Mutations in a minibinder against the Spo0A C-terminal domain-containing protein

The target is the sporulation initiation factor Spo0A C-terminal domain-containing protein from Bacillota.

Target sequence: MIGFKKRDTKDLLKTIARQHGISVKEVRAQMQKTIDEARSNPDPEKQAEFSRYFGDRTPTPEEFIYVVTKKLKSKV

Starting binder sequence: MSEDMRELWRILRKILEIVERMRRERFSPEEMRRAREEISRLLEEMEEHLEDPDEPAFQLAKRLAKEGSKRDLIWALLYLLFKVGFLLAKQ

The two are predicted to dock like this:
Amino acid sequence: MIGFKKRDTKDLLKTIARQHGISVKEVRAQMQKTIDEARSNPDPEKQAEFSRYFGDRTPTPEEFIYVVTKKLKSKV
Amino acid sequence: MSEDMRELWRILRKILEIVERMRRERFSPEEMRRAREEISRLLEEMEEHLEDPDEPAFQLAKRLAKEGSKRDLIWALLYLLFKVGFLLAKQ
């Protein structure tokens, strides 16, 4: 992924927070909650795919965005 | 994969390509105008496949495609990719 760093994530969170009128802490929490829900998906195929990218740990929003963008680029 | 999910994937890939160009390249005012028109068209197409088009991330991207700064638009689109990418991952 081109130029996506932890600093970029801070800028993204600040923009989303300003545009929605909520705190950066709340935006980060909402993103983390969404990631946690995806990890808890009961579909075994989806759990296996998630584990292939992240193993047994829960990714941060930064790590998840990185993987999603790489996966989009690799799809036919 | 459902037809809606296949179309969302296709649209997201096109949006990501535009976002990467906007981050990498300097756009003239005309190039930026054309990019906004293409993004708006892609978002309209995406709306037909979304389960919840009232989702705040999607509505923000639509607004900023028309009236937001380039920087804010880039971040709004990346956030949209995050939110919709989760729907695709849940599939």

All structures and binding changes described here are computational predictions, not experimental observations.

1. Problem: Say whether the binder mutation L16R hurts or helps predicted binding. Solution: It hurts greatly. Leu16, on binder helix 1, rests against target Thr69, Leu72 and Lys73, whereas the arginine variant cannot be placed reliably. A charge probably suits this largely nonpolar contact poorly. The starting design remains the parent sequence, the best so far.

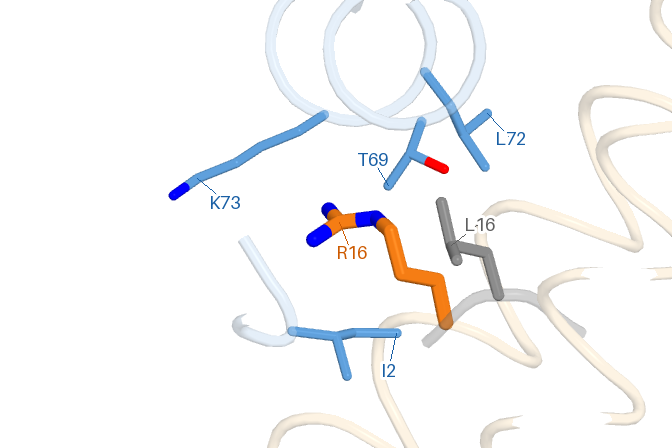
L16R beside target Ile2, Thr69, Leu72 and Lys73, with the old side chain gray, the new one orange and target residues blue. Here and below, any dashes link polar atoms that lie close in one sampled model; the text follows the consensus of the predictions, so the two can differ.

2. Problem: Is predicted binding enhanced by R23M? Solution: No, it is sharply diminished. Arg23, on binder helix 1, forms a salt bridge with target Asp8 and a hydrogen bond to the backbone of target Gly3. Methionine can replace neither, which may be why no dependable binding arrangement emerges. Arg23 stays.

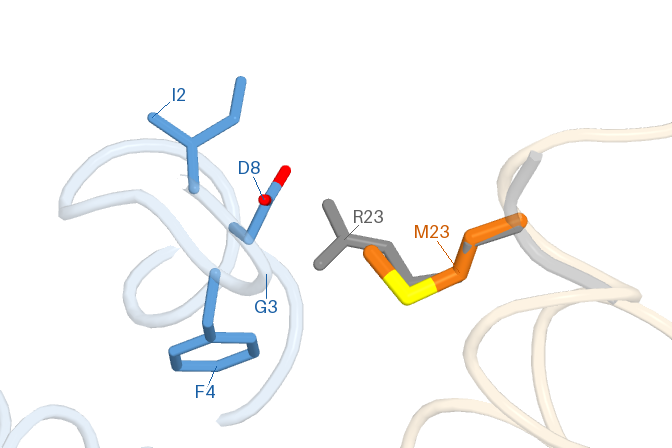
R23M with target Ile2, Gly3, Phe4 and Asp8.

3. Problem: Does L16Y leave the target bound more firmly than the parent sequence does? Solution: No, far less firmly, by prediction. The variant's position on the target is uncertain. Both tyrosine and arginine are larger and more polar than leucine, suggesting that the site beside target Leu72 prefers a compact hydrophobic group. Binder Leu16 is kept.

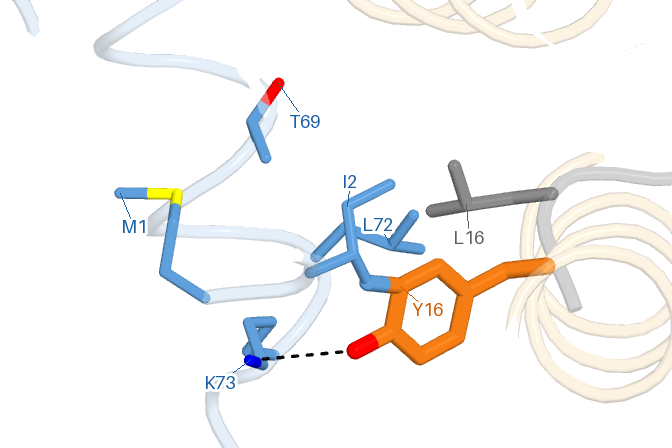
L16Y among target Met1, Ile2, Thr69, Leu72 and Lys73.

4. Problem: True or false: W75N makes the design a weaker binder. Solution: False, it is predicted to become much stronger. On binder helix 4, Trp75 lies against target Asp8, Asp11, Leu12 and Thr15. Asparagine still touches Leu12 and Thr15, and hydrogen bonds to Thr15 and to both the side chain and backbone of Asp11. A small amide seems to match this mostly polar patch better than a bulky ring. Binder Asp72 also gains a hydrogen bond to target Thr15, and binder Glu20 and Leu78 reach target Met1. W75N is carried forward.

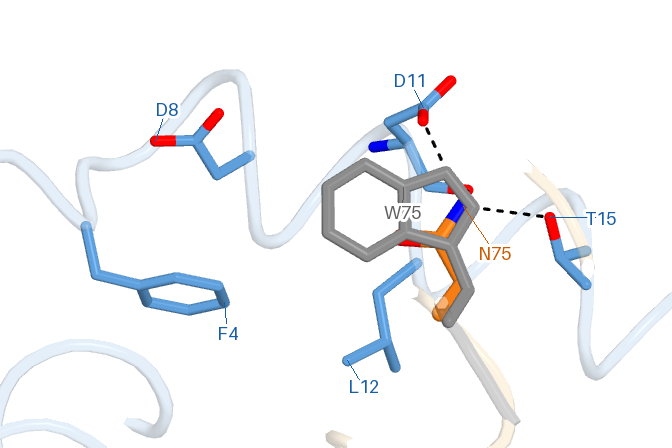
W75N with target Asp8, Asp11, Leu12 and Thr15.

5. Problem: Say whether L88K and A89F together hurt or help. Solution: They help predicted binding. Both original residues, late in binder helix 4, only graze the target. Lys88 forms a salt bridge with target Glu49, leans on Tyr53 and makes a backbone hydrogen bond to Lys46. Phe89 settles among target Glu49, Phe50, Tyr53, Phe54 and Phe64, with a backbone hydrogen bond to Asn41. Charge pairing and aromatic packing could both contribute, and this round cannot separate them. Both mutations enter the parent sequence.

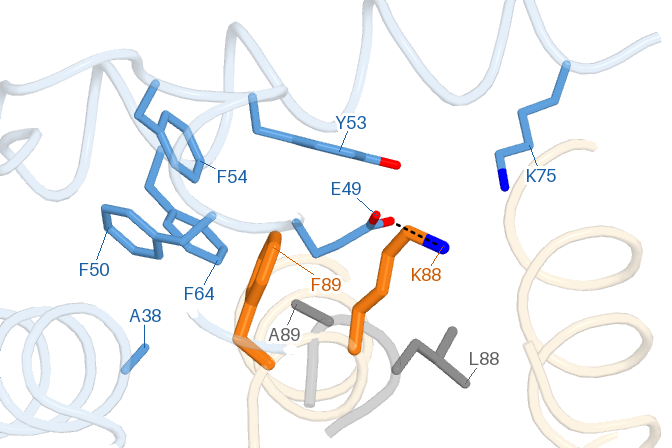
L88K and A89F with target Glu49, Phe50, Tyr53, Phe54 and Phe64.

6. Problem: Is computed binding enhanced by F82W? Solution: No, it is diminished. Either ring on binder helix 4 contacts target Met31, Thr34, Ile35, Phe64 and Ile65. Elsewhere some packing is gained, but binder Trp9 and Leu81 lose target Val68, and Leu81 also loses target Thr69. The larger ring may shift the binder in its seat. Phe82 stays.

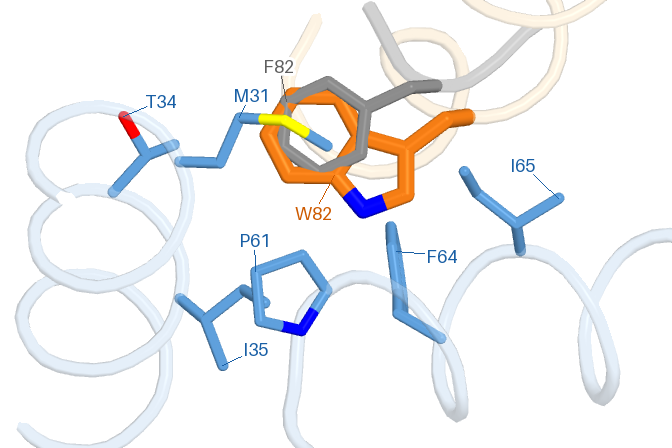
F82W among target Met31, Thr34, Ile35, Phe64 and Ile65.

7. Problem: Does F86A give a firmer hold on the target? Solution: Yes, the predicted hold is firmer. Phe86, on binder helix 4, touches target Thr34 and Ala38, while alanine touches target Phe64. Binder Phe89 and Lys90 now reach Ala38, and Lys90 forms a salt bridge with target Glu37. Removing the ring appears to let the helix end sit closer. F86A joins the parent sequence.

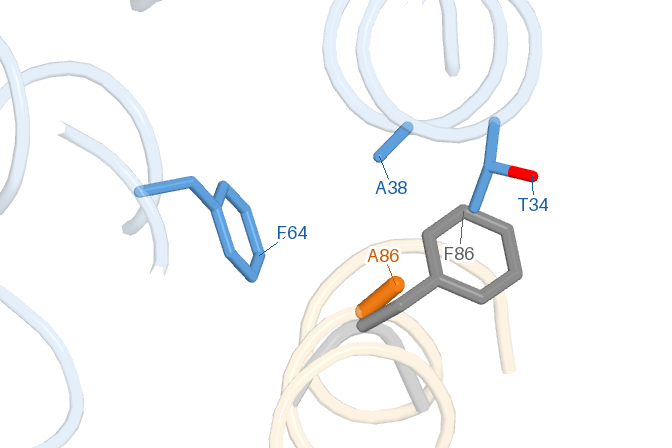
F86A with target Thr34, Ala38 and Phe64.

8. Problem: True or false: W9Q weakens binding. Solution: False; predicted binding barely shifts. Trp9, on binder helix 1, contacts target Tyr53, Val68 and Leu72. Glutamine retains only Leu72, and binder Leu16 loses its own contact with that residue. The large ring seems dispensable, but the parent sequence is unchanged.

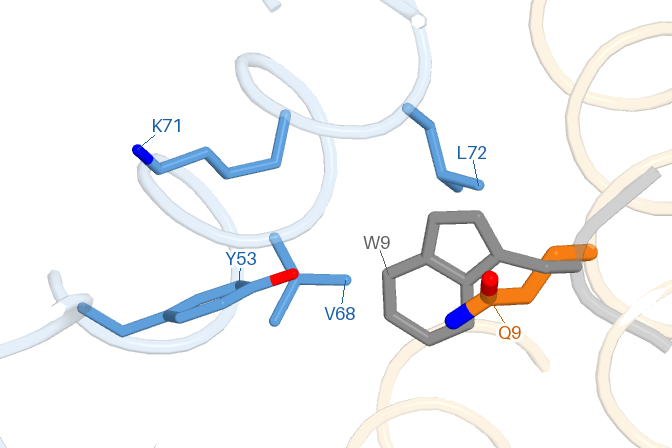
W9Q near target Tyr53, Val68, Lys71 and Leu72.

9. Problem: Say whether L12S hurts or helps modelled binding. Solution: Neither. Leucine and serine at this position on binder helix 1 both touch target Leu72. Binder Trp9 and Leu81 lose some packing around target Val68, at no evident cost. The mutation is not adopted.

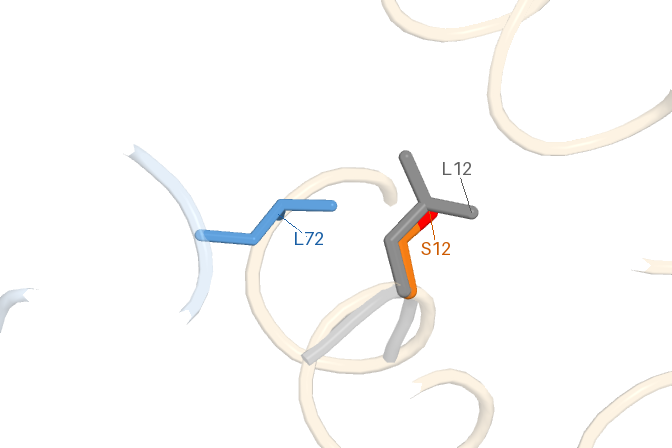
L12S beside target Leu72.

10. Problem: Is predicted binding enhanced by F89G? Solution: No, it is diminished. Glycine preserves the backbone hydrogen bond to target Asn41 but gives up all the ring's packing, including that with target Phe50, Tyr53, Phe54 and Phe64. Binder Lys88 loses contacts too. The vacated pocket and glycine's tendency to loosen helices are plausible causes. Phe89 stays.

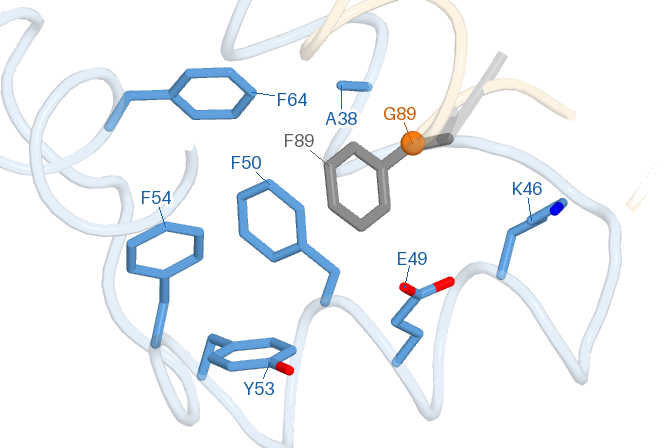
F89G with target Phe50, Tyr53, Phe54 and Phe64.

11. Problem: Do R63T and F89I together leave the target more firmly bound? Solution: No, the computed binding is far less firm. On binder helix 3, Arg63 hydrogen bonds to target Gln19, while threonine finds no lasting partner. Binder Ile89 keeps only target Phe50 and Phe64, losing the other packing and the backbone bond to Asn41. Both replacements may be too short, but the damage cannot be assigned to either alone. Neither is kept.

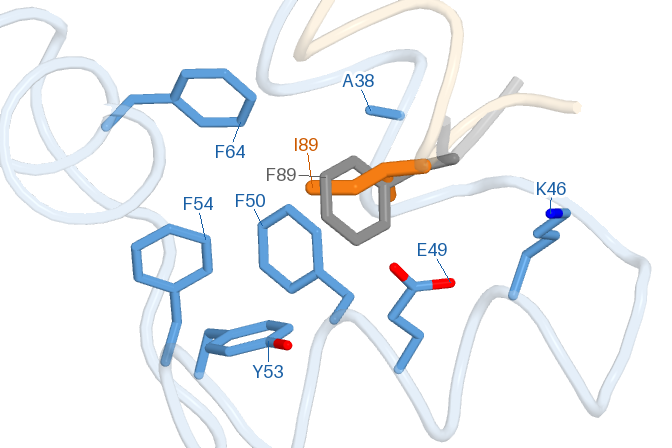
F89I with target Ala38, Glu49, Phe50, Tyr53, Phe54 and Phe64.

12. Problem: True or false: A86V makes a weaker binder. Solution: False; modelled binding hardly moves. Valine keeps the contact with target Phe64 and adds Thr34, while binder Phe89 loses target Ala38. There seems to be room for a small branched group, though less comfortably for phenylalanine. Ala86 remains.

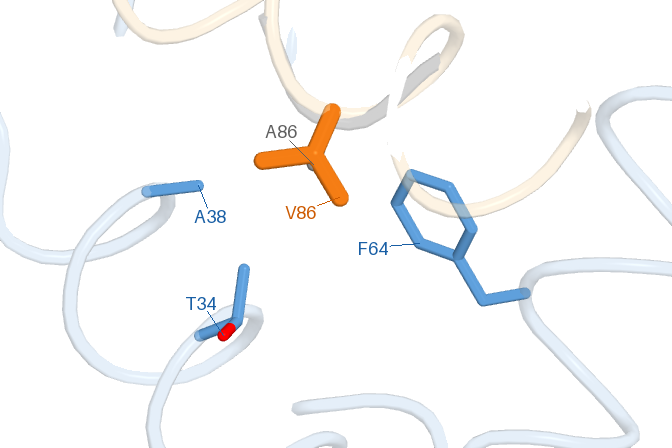
A86V near target Thr34, Ala38 and Phe64.

13. Problem: Say whether P56E hurts or helps predicted binding. Solution: Neither. Pro56, on binder helix 3, only brushes target His20. Glutamate rests against it and adds a hydrogen bond, while binder Lys90 loses target Ala38. Competition from water may limit the new bond's value. The parent sequence stands.

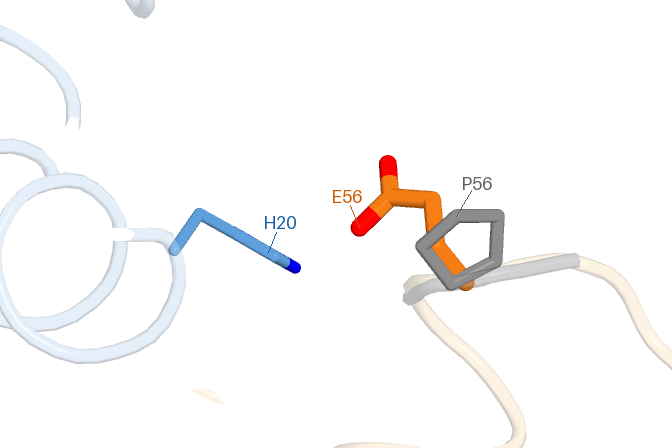
P56E beside target His20.

14. Problem: Is computed binding enhanced by F82R? Solution: No, it is greatly diminished. Binder Phe82 occupies a hydrophobic pocket that includes target Met31, Ile35, Phe64 and Ile65, and the arginine variant yields no trustworthy complex. The cost of burying a charge is a likely reason. Phe82 is retained.

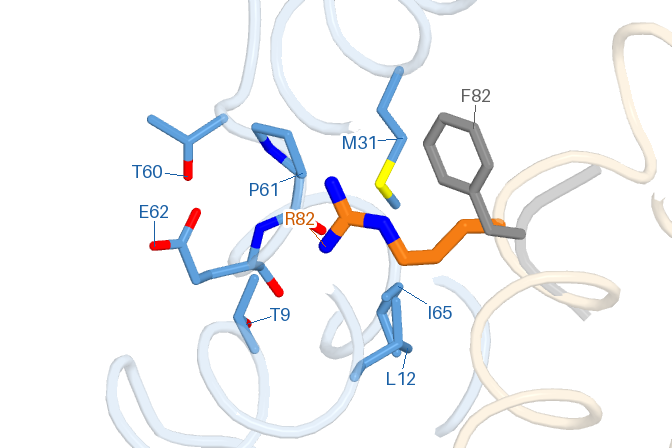
F82R laid onto the earlier design's pose, with target Leu12, Met31, Pro61, Glu62 and Ile65.

15. Problem: Does L78F leave the target bound more firmly? Solution: No, it is expected to be held about as firmly. Leu78, on binder helix 4, touches target Met1 and Phe4, and phenylalanine trades Met1 for target Ile65. With other contacts both gained and lost, either hydrophobic side chain appears to serve. Leu78 stays.

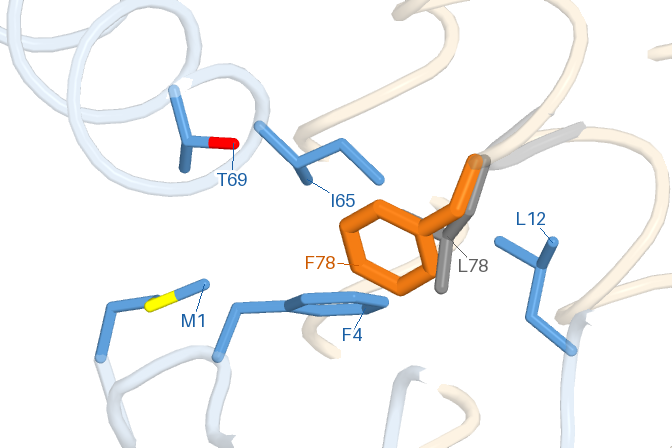
L78F among target Met1, Phe4, Leu12, Ile65 and Thr69.

16. Problem: True or false: K88R weakens the binder's grip. Solution: False; the predicted grip is much the same. Arginine reproduces lysine's contacts, including the salt bridge with target Glu49, and adds a hydrogen bond to target Tyr53 without clear benefit. The two long, positive side chains seem interchangeable here. Lys88 remains.

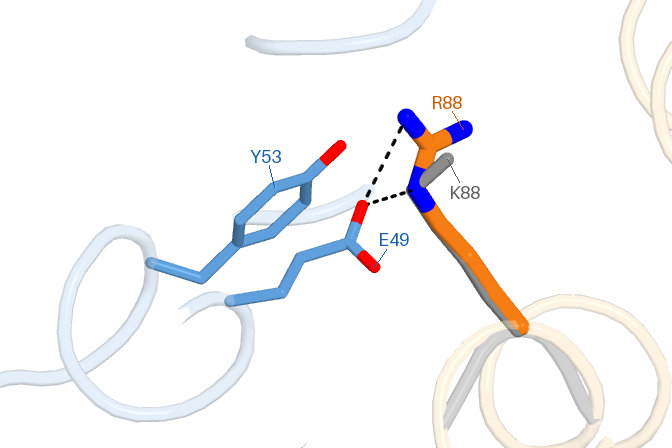
K88R with target Glu49 and Tyr53.

17. Problem: Say whether A76V hurts or helps. Solution: It hurts predicted binding. Ala76, on binder helix 4, scarcely reaches target Ile16, and valine makes no consistent contact. Binder Arg63 and Leu64 lose target Gln19, and binder Asp72 loses its hydrogen bond to target Thr15, although new packing appears around target Phe4. The extra bulk may tilt the binder. Ala76 is kept.

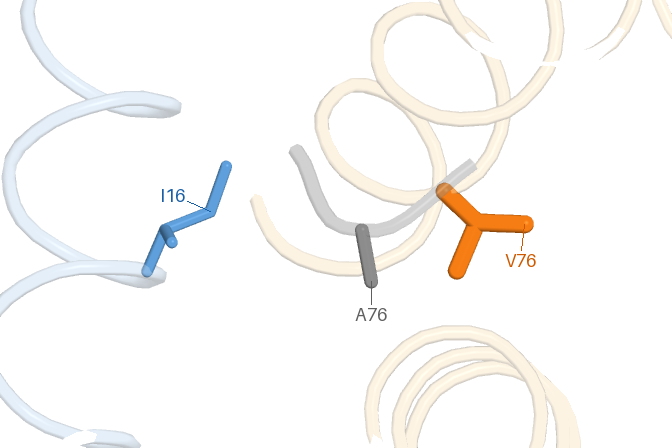
A76V beside target Ile16.

18. Problem: Is modelled binding enhanced by combining N75T and K90R? Solution: No, it is strongly diminished. Binder Thr75 still touches target Leu12 and Thr15 but lacks asparagine's hydrogen bonds. Binder Arg90 loses lysine's salt bridge with target Glu37 and its backbone bond to Asn41. Binder Asp72 also loses its bond to target Thr15. The missing polar contacts probably matter, though each mutation's share is unknown. Neither is carried forward.

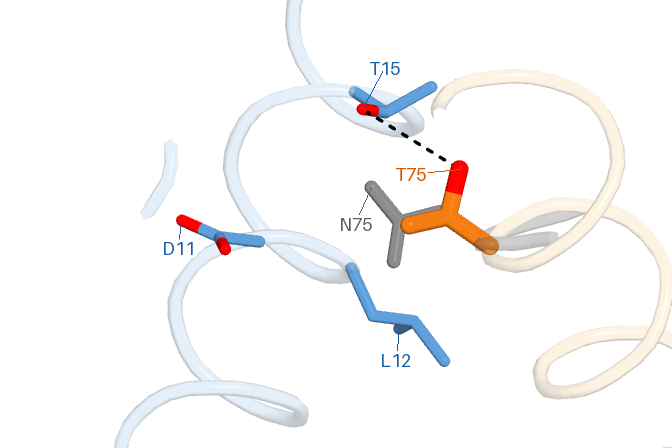
N75T with target Asp11, Leu12 and Thr15.

The best design overall is the parent sequence from round 7, carrying W75N, F86A, L88K and A89F. It is predicted to bind far better than the starting design, with a confidently modelled interface.

Final binder sequence: MSEDMRELWRILRKILEIVERMRRERFSPEEMRRAREEISRLLEEMEEHLEDPDEPAFQLAKRLAKEGSKRDLINALLYLLFKVGALKFKQ

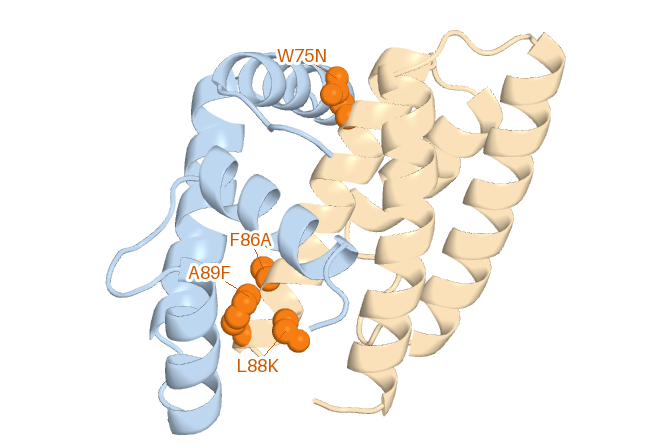
The whole final complex, with the target pale blue, the binder pale orange and side chains that differ from the start as orange spheres.

The predictions favor an interface built mainly on binder helix 4. Phenylalanine suits position 82, in the pocket around target Met31, Ile35 and Ile65, and position 89, among target Phe50, Tyr53, Phe54 and Phe64. Between them, binder position 86 does best with a small residue, alanine or valine. Position 75 favors asparagine, hydrogen bonded to target Asp11 and Thr15. Lysine or arginine at binder position 88 pairs with target Glu49, and leucine or phenylalanine at 78 covers target Phe4.

On binder helix 1, the predictions favor Leu16 against target Leu72 and Arg23 opposite target Asp8, while binder positions 9 and 12 each tolerate the smaller polar residue tried. Binder Arg63 and Lys90 look worth preserving, although each was changed only alongside another mutation.

The predictions argue against arginine at binder positions 16 and 82, methionine at 23 and glycine at 89. They also disfavor excess bulk: tyrosine at 16, tryptophan at 75 or 82, valine at 76 and phenylalanine at 86. An added hydrogen bond, as at 56 or 88, does not necessarily improve predicted binding.